Sequence changes in a minibinder against a nuclear transport factor 2 family protein

The target was a nuclear transport factor 2 family protein from Alphaproteobacteria.

Target sequence: MTTADLAERFLRALETRDVEQIIPLWNDNGVMEFPYVPEGSPSRFEGVDAIRTTLASAFVQRTMMSFFDVTSYQAVDPNFAFVEFKGDMTLQSGAPYNNTYIAKVEARDGKLIHFKEFFNPLVDLAAGNPREAENQ

Starting binder sequence: SREERERRYEREYLERVREAFEKYVEALRASDGSDESREEIEKALERALKIAKVVYVAQLRGVLIPL

In silico complex, binder last:
Amino acid sequence: MTTADLAERFLRALETRDVEQIIPLWNDNGVMEFPYVPEGSPSRFEGVDAIRTTLASAFVQRTMMSFFDVTSYQAVDPNFAFVEFKGDMTLQSGAPYNNTYIAKVEARDGKLIHFKEFFNPLVDLAAGNPREAENQ
Amino acid sequence: SREERERRYEREYLERVREAFEKYVEALRASDGSDESREEIEKALERALKIAKVVYVAQLRGVLIPL
């Protein structure tokens, strides 16, 4: 299984919104990282316990998650890949959250060791700061 | 309004905390009483409370937990 294949398996596991289907894909010392989170919020989650907590927390905010337009690029170094993808998600409020992503993925011993995800921060900020309905 | 949203976030947080303790009590009642079972039940409570806090802080900051 290539690093690209592992990354795609991880995206499909995320769609279940069940941390127990996701954690087995990770090395215990894995790092999930989000360089574009707003200043003052955690951007780096080190170790399987931190990853479990942040994923479970993200799933509280979302009632549906689907990823599509997934394009993977296997690097010459077999431990690295890049993946571009789009998300189709529904938030607890019922509002849509549809972001666009690229991630750098590192595998070790057939499991994830580093997943660095770059999401569109303007889409994220708009979803986290909805405008009041009376203005519309 | 912002004030109305923040009051809602607080109610949701308190509801999640209440639910976490209810599940904890139910798990203790169903337990075989072993030290191993009790430790797992306590870790589950701790995790649930952490998740409730993480979600609430994110809501107050106006951010989504990244994914």

All structures and changes in binding described here were computed, not measured.

1. Ile51→Phe changed a residue in the binder's second helix that rested on target Ala56 and Ser57. Carrying it, the binder was predicted to bind far worse than the reference, initially the starting design. Phe51 also reached target Val60, but binder Gly62 lost its backbone hydrogen bond to target Asn129. The ring may have been too bulky for the helix to sit closely.

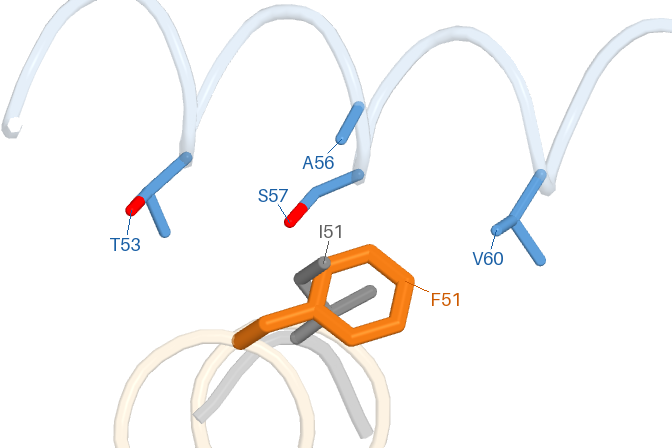
Ile51→Phe beside target Ala56, Ser57 and Val60, with the old side chain gray, the new one orange and target residues blue. In every panel, a dashed line is a polar contact in that particular model; the description keeps to bonds found in a majority of the models.

2. Ile51→Val + Leu67→Ala shortened the same residue and the binder's terminal leucine, which touched target Leu14, Ala58, Phe59, Arg62 and Met65. The prediction was a large regression from the reference. No reliable pose emerged. Removing the leucine's mostly hydrophobic contacts was a plausible cause, although neither change was tested alone.

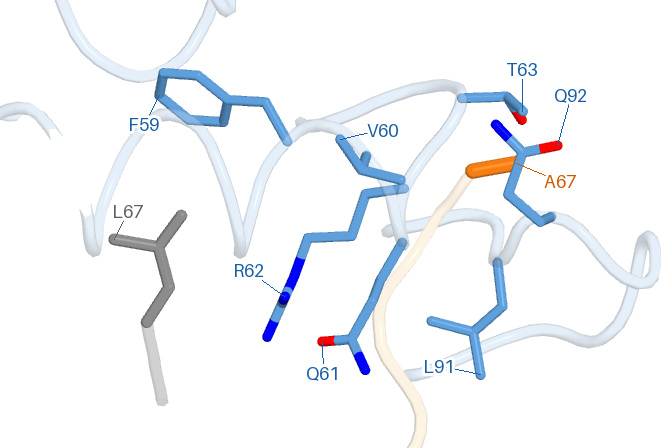
Leu67→Ala, overlaid on the reference pose, near target Phe59, Arg62 and Leu91.

3. Arg47→Glu + Leu64→Arg replaced a helix arginine lying against the like-charged target Arg52, and a leucine in the binder's C-terminal tail that touched target Leu91, Tyr97 and Ala127. In this variant, the modelled interaction was weakened. Glu47 hydrogen-bonded to target Thr53 and Arg64 formed a salt bridge with target Asp124, but binder Leu67 left target Ala58, Phe59 and Arg62. The polar gains apparently did not offset the altered tail packing.

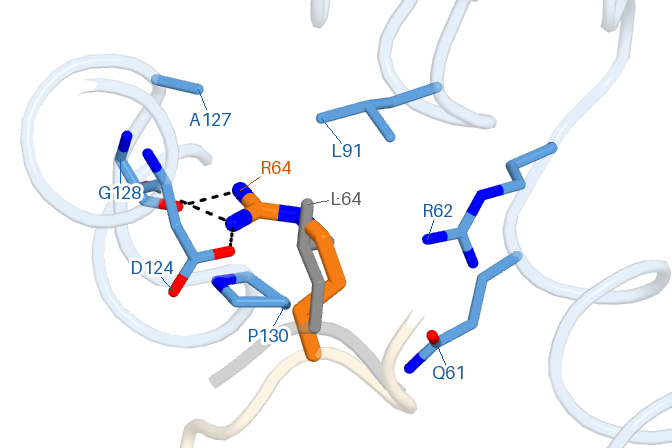
Leu64→Arg among target Arg62, Leu91, Asp124 and Pro130.

4. Val63→Trp + Leu64→Glu changed the tail's contacts with target Pro38 and with the target patch around Leu91, respectively. With both changes, the binder was expected to bind far worse than the reference. It could not be placed with confidence. A carboxylate between hydrophobic residues and target Asp124 was probably unfavorable, and the large tryptophan may have contributed.

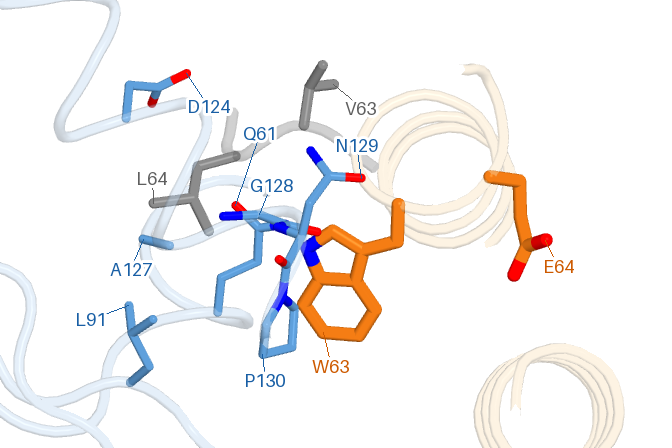
Val63→Trp + Leu64→Glu, overlaid on the reference pose, near target Leu91, Asp124 and Asn129.

5. Ile65→Glu replaced a tail residue that lay against target Ser57, Ala58 and Gln61, with backbone hydrogen bonds to target Gln61 and Arg62. The computed result was a large regression. The binder had no dependable pose, suggesting that this site poorly accommodated a charge in place of nonpolar packing.

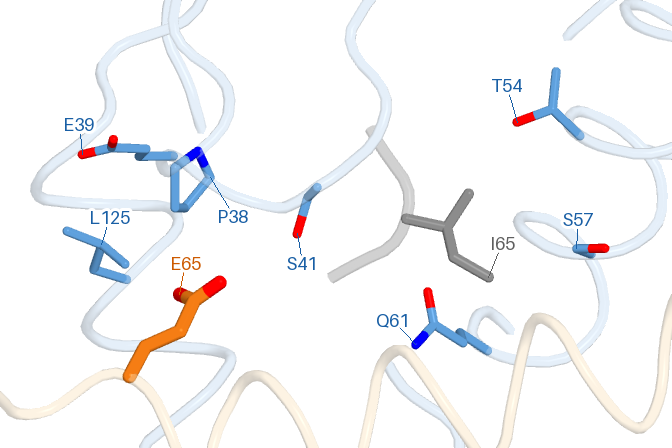
Ile65→Glu, overlaid on the reference pose, near target Glu39, Ser57 and Gln61.

6. Glu39→Arg + Arg47→Phe + Val63→Ile changed a helix residue with no steady target contact, the arginine beside target Arg52 and the valine on target Pro38. The predicted interaction was strengthened, and this variant became the reference. Phe47 covered target Arg52, Thr53 and Ala56, Ile63 met target Ser41, and Arg39 made no lasting contact. Relief of charge repulsion and broader packing were plausible reasons, but no single change could be credited.

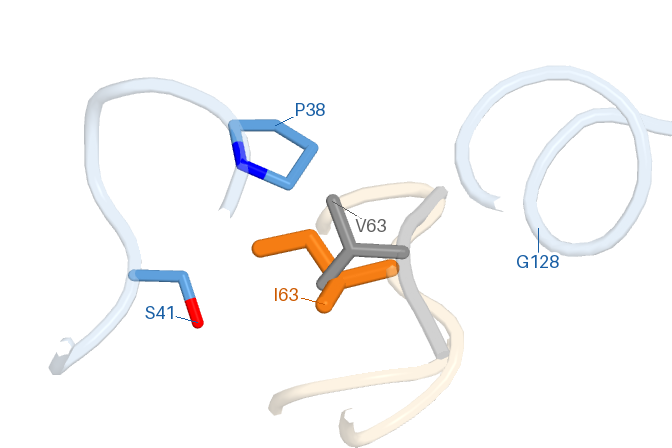
Val63→Ile beside target Pro38, Ser41 and Gly128.

7. Phe47→Leu + Arg61→Asn + Leu67→Asn replaced that phenylalanine, an arginine grazing target Gly40, and the terminal leucine beside target Phe59 and Met65. Carrying these changes, the binder was predicted to bind far worse. Its position on the target was uncertain. As in variant 2, hydrophobic bulk was lost at binder position 67, a possible shared cause.

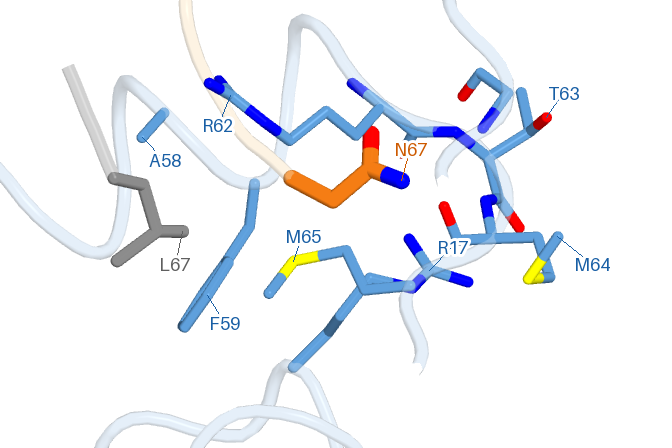
Leu67→Asn, overlaid on the reference pose, near target Ala58, Phe59, Arg62 and Met65.

8. Val54→Asp + Ile63→Val + Pro66→Gln changed residues touching target Ser57, target Ser41 and the target cluster of Phe34, Val37 and Phe119, respectively. The prediction was a steep regression from the reference. No trustworthy pose was obtained. Since the starting design had docked with Val63, the two polar replacements were the likelier causes.

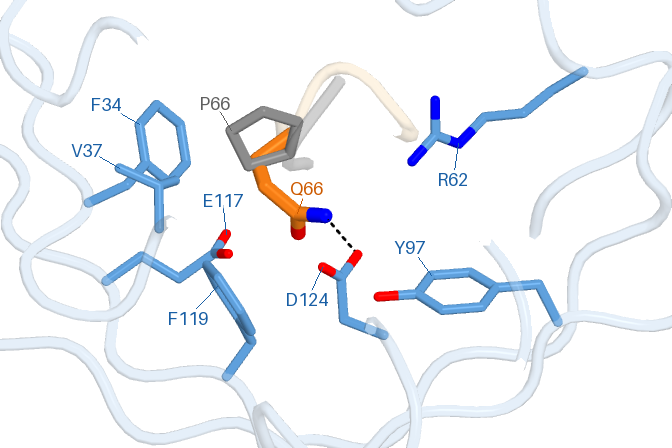
Pro66→Gln with target Phe34, Val37, Tyr97 and Phe119.

9. Arg2→Asn + Phe47→Trp + Gly62→Asn replaced an arginine brushing target Glu132, the ring on target Arg52, Thr53 and Ala56, and the glycine bonded to target Asn129. In this variant, the modelled interaction was weakened. Trp47 retained only target Arg52, while Asn62 touched target Pro130 and lacked the glycine's hydrogen bond. A poorer ring fit or reduced backbone freedom could have been responsible.

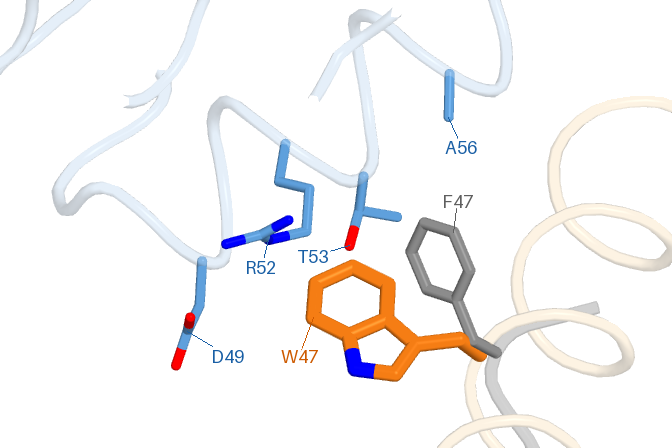
Phe47→Trp beside target Asp49, Arg52, Thr53 and Ala56.

10. Gln59→Leu changed a helix residue in marginal contact with target Gln61. With this change, the binder was expected to bind like the reference, which was retained. The leucine remained equally peripheral, so its hydrophobic surface probably had little to cover. Binder Gly62 lost its bond to target Asn129 without evident cost.

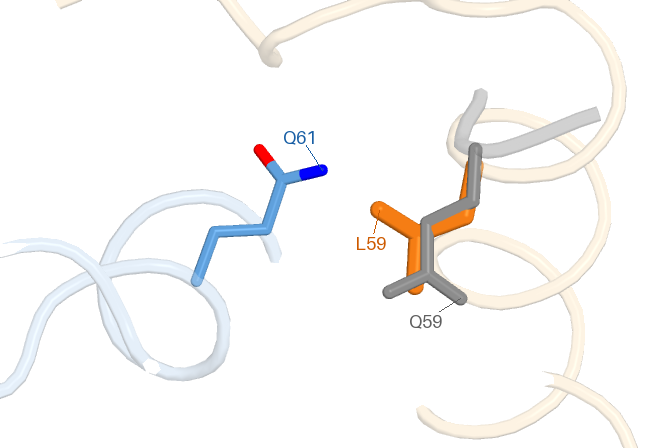
Gln59→Leu beside target Gln61.

11. Leu64→Ile changed the tail residue then touching target Gln61, Arg62, Leu91, Tyr97 and Ala127. The computed result was an improvement, and the variant became the reference. Ile64 kept the last three contacts, added target Asp124 and Gly128, and made a backbone hydrogen bond to that aspartate. Binder Arg61 also bonded to the backbone of target Gly40. Branching nearer the backbone may have favored a tail conformation suited to this surface.

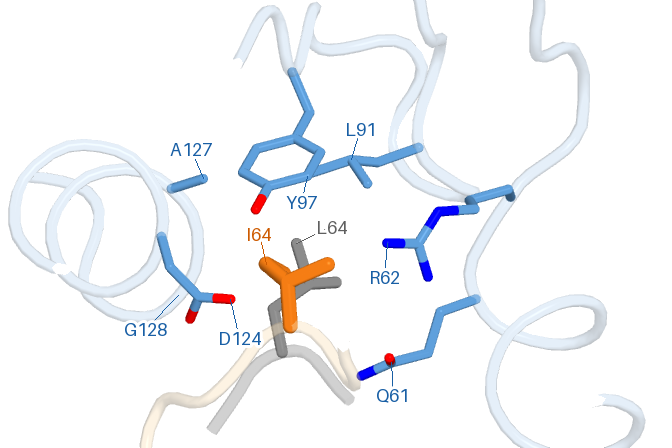
Leu64→Ile among target Leu91, Tyr97, Asp124, Ala127 and Gly128.

12. Val55→Leu + Arg61→Lys changed a helix valine on target Ser57 and Val60, and the arginine bonded to target Gly40. In this variant, the predicted interaction was weakened. Leu55 kept the same partners, but the hydrogen bonds from binder positions 61, 62 and 64 disappeared. Either the longer leucine or the lysine could have unsettled the adjoining tail.

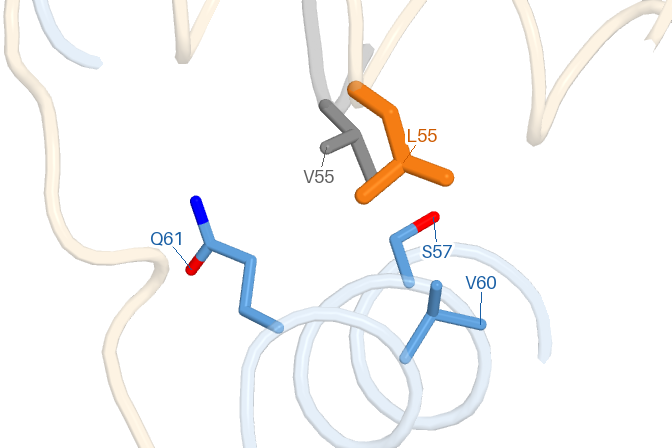
Val55→Leu beside target Ser57, Val60 and Gln61.

13. Ile64→Val shortened the residue on target Leu91, Tyr97, Asp124, Ala127 and Gly128. Carrying it, the binder was predicted to bind like the reference, and Ile64 was kept. Valine no longer packed against target Asp124 or Gly128 but preserved the backbone hydrogen bond, consistent with β-branching mattering more than the extra carbon.

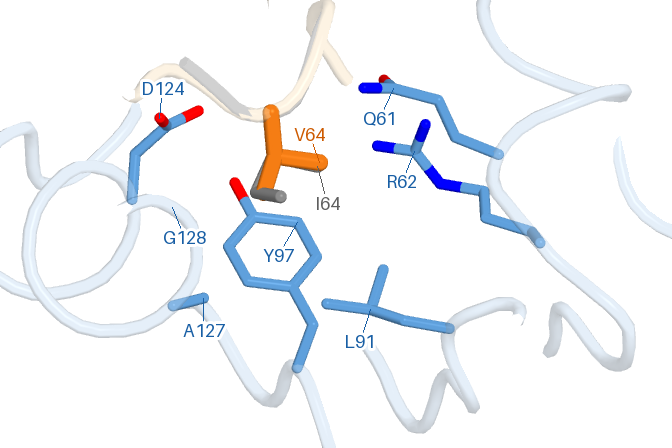
Ile64→Val among target Leu91, Tyr97, Asp124 and Ala127.

14. Ile63→Glu + Pro66→Leu replaced an isoleucine that touched target Pro38 and bonded through its backbone to target Gln61, and the proline on target Phe34, Val37 and Phe119. The prediction was a large regression. The pose shifted: Leu66 moved to the target Leu91 and Tyr97 patch previously occupied by binder Ile64, and binder Ile51 and Val54 left target Ser57. Proline may have held the tail in register, although the added charge could also have displaced it.

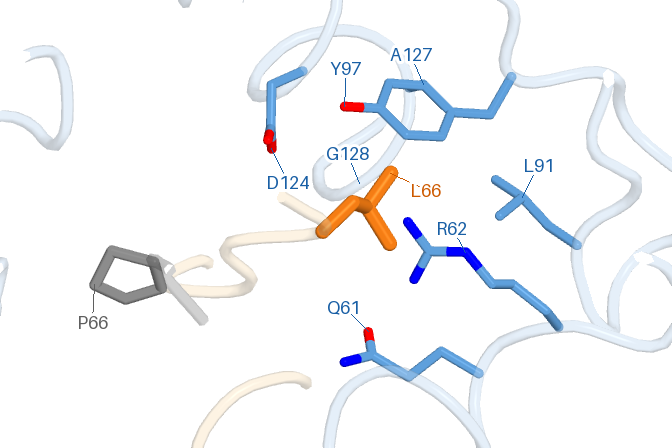
Pro66→Leu near target Leu91, Tyr97 and Asp124, with the reference binder overlaid on the variant's pose.

15. Arg2→Lys + Pro66→Glu + Leu67→Phe changed the arginine skimming target Glu132, the same proline, and the leucine on target Ala58, Phe59, Arg62 and Met65. In this variant, the modelled interaction was greatly weakened. Glu66 formed a salt bridge with target Arg62 but lay near the acidic target Glu117 and Asp124. The new phenylalanine reached target Phe67, Phe85 and Met89, while binder Ile64 lost its backbone bond. Charge repulsion or tail distortion probably outweighed the added contacts.

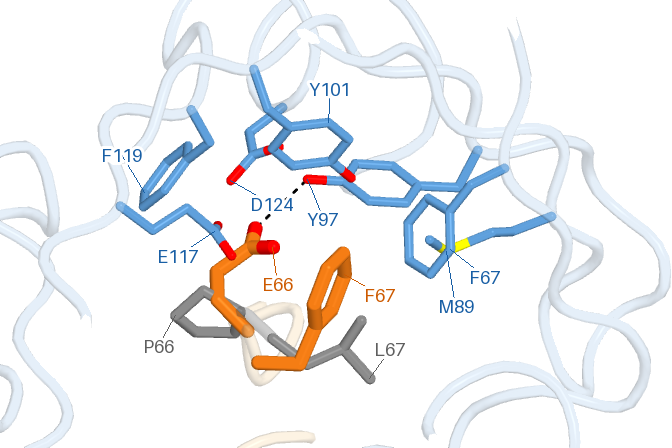
Pro66→Glu + Leu67→Phe among target Phe67, Met89, Glu117, Phe119 and Asp124.

16. Arg16→Glu + Arg61→Lys changed a first-helix arginine resting on target Val60 and the arginine bonded to target Gly40. With both changes, the binder was expected to bind like the reference, and neither was adopted. Glu16 made no steady contact, while Lys61 maintained the hydrogen bond. This tolerance of lysine pointed to Leu55 as the likelier problem in variant 12.

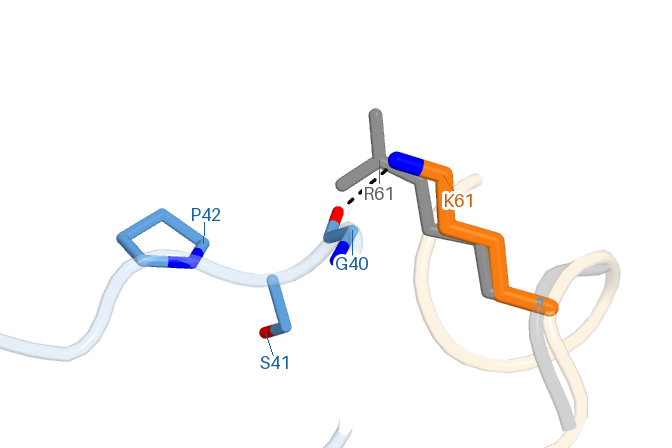
Arg61→Lys beside target Gly40, Ser41 and Pro42.

17. Arg61→Lys + Pro66→Arg again changed the partner of target Gly40, along with the proline on target Phe34, Val37 and Phe119. The computed result was a severe regression. No binding pose could be assigned reliably. Because Lys61 had just been tolerated, the probable cause was the long, charged arginine at a site suited to a compact nonpolar ring.

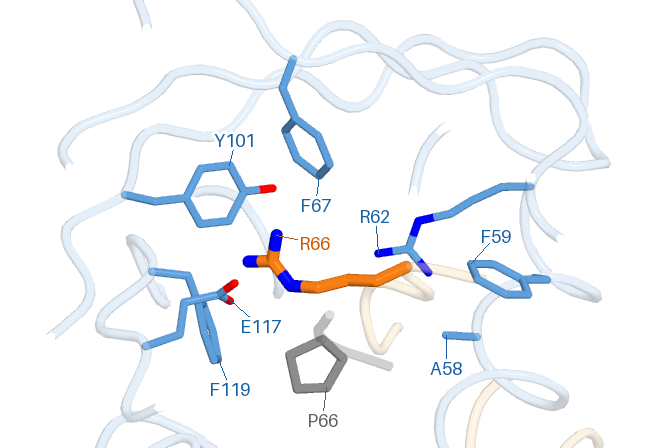
Pro66→Arg, overlaid on the reference pose, near target Phe59, Arg62, Glu117 and Phe119.

18. Ile64→Leu + Ile65→Thr changed adjacent tail residues, the first on the target Leu91 patch and the second on target Ser57, Ala58 and Gln61. The predicted interaction was greatly weakened. Thr65 exchanged packing against target Gln61 for an additional hydrogen bond, and binder Pro66 lost target Phe119. Reversing variant 11 presumably explained part of the loss, with the smaller, polar threonine adding to it.

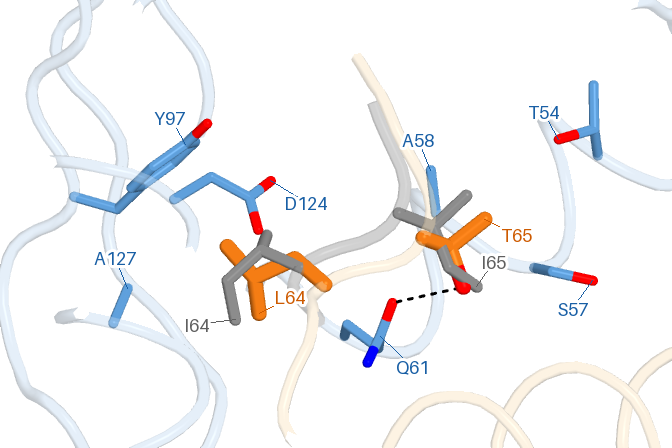
Ile64→Leu + Ile65→Thr among target Ser57, Ala58, Gln61, Tyr97 and Asp124.

19. Glu42→Arg + Ile51→Val changed a helix residue without steady target contact and the isoleucine on target Ala56 and Ser57. Carrying both, the binder was predicted to bind better, and it became the reference. Val51 kept the same partners and Arg42 gained none, so the contacts did not explain the improvement. A closer helix fit or a more favorable overall charge was possible.

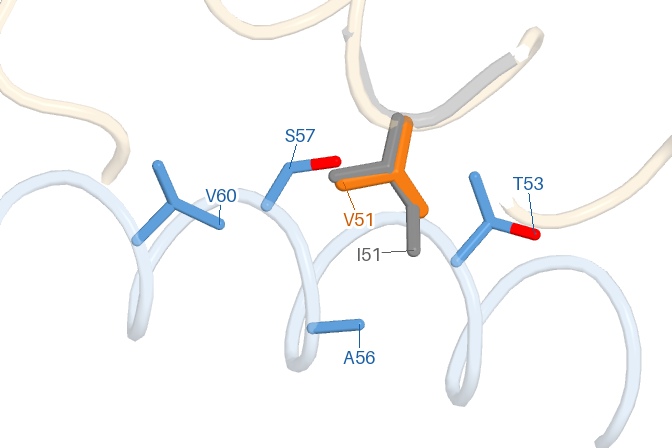
Ile51→Val beside target Thr53, Ala56, Ser57 and Val60.

Variant 19 was the best design overall, with a confidently modelled interface and far better predicted binding than the start. It carried Glu39→Arg + Glu42→Arg + Arg47→Phe + Ile51→Val + Val63→Ile + Leu64→Ile.

Final binder sequence: SREERERRYEREYLERVREAFEKYVEALRASDGSDESRREIRKALEFALKVAKVVYVAQLRGIIIPL

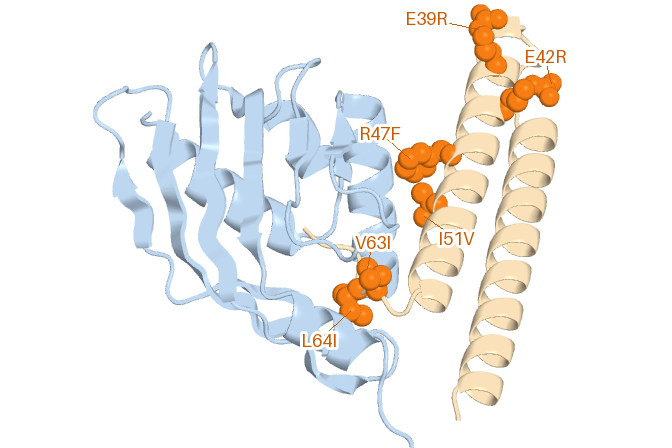
The final complex, with the target pale blue, the binder pale orange and side chains that differ from the start as orange spheres.

The predictions favored a binder anchored by a hydrophobic C-terminal tail. Its preferred residues were isoleucine or valine at 64 against target Leu91, Tyr97 and Ala127; isoleucine at 65 against target Ser57, Ala58 and Gln61; proline at 66 against target Phe34, Val37 and Phe119; and leucine at 67 against target Phe59 and Met65. Leading into these, arginine or lysine at 61 could bond to target Gly40, followed by glycine at 62 and isoleucine at 63.

Along the binder's second helix, the favored design placed phenylalanine at 47 over target Arg52, Thr53 and Ala56, and compact valines at 51, 54 and 55 around target Ser57. Arginines at 39 and 42 accompanied gains, but their contributions were never isolated. The predictions argued against larger side chains at 51 and probably 55, against replacing Pro66, and against polar or charged residues at 63–67, even where they added a salt bridge or hydrogen bond, although much of this evidence came from combined changes.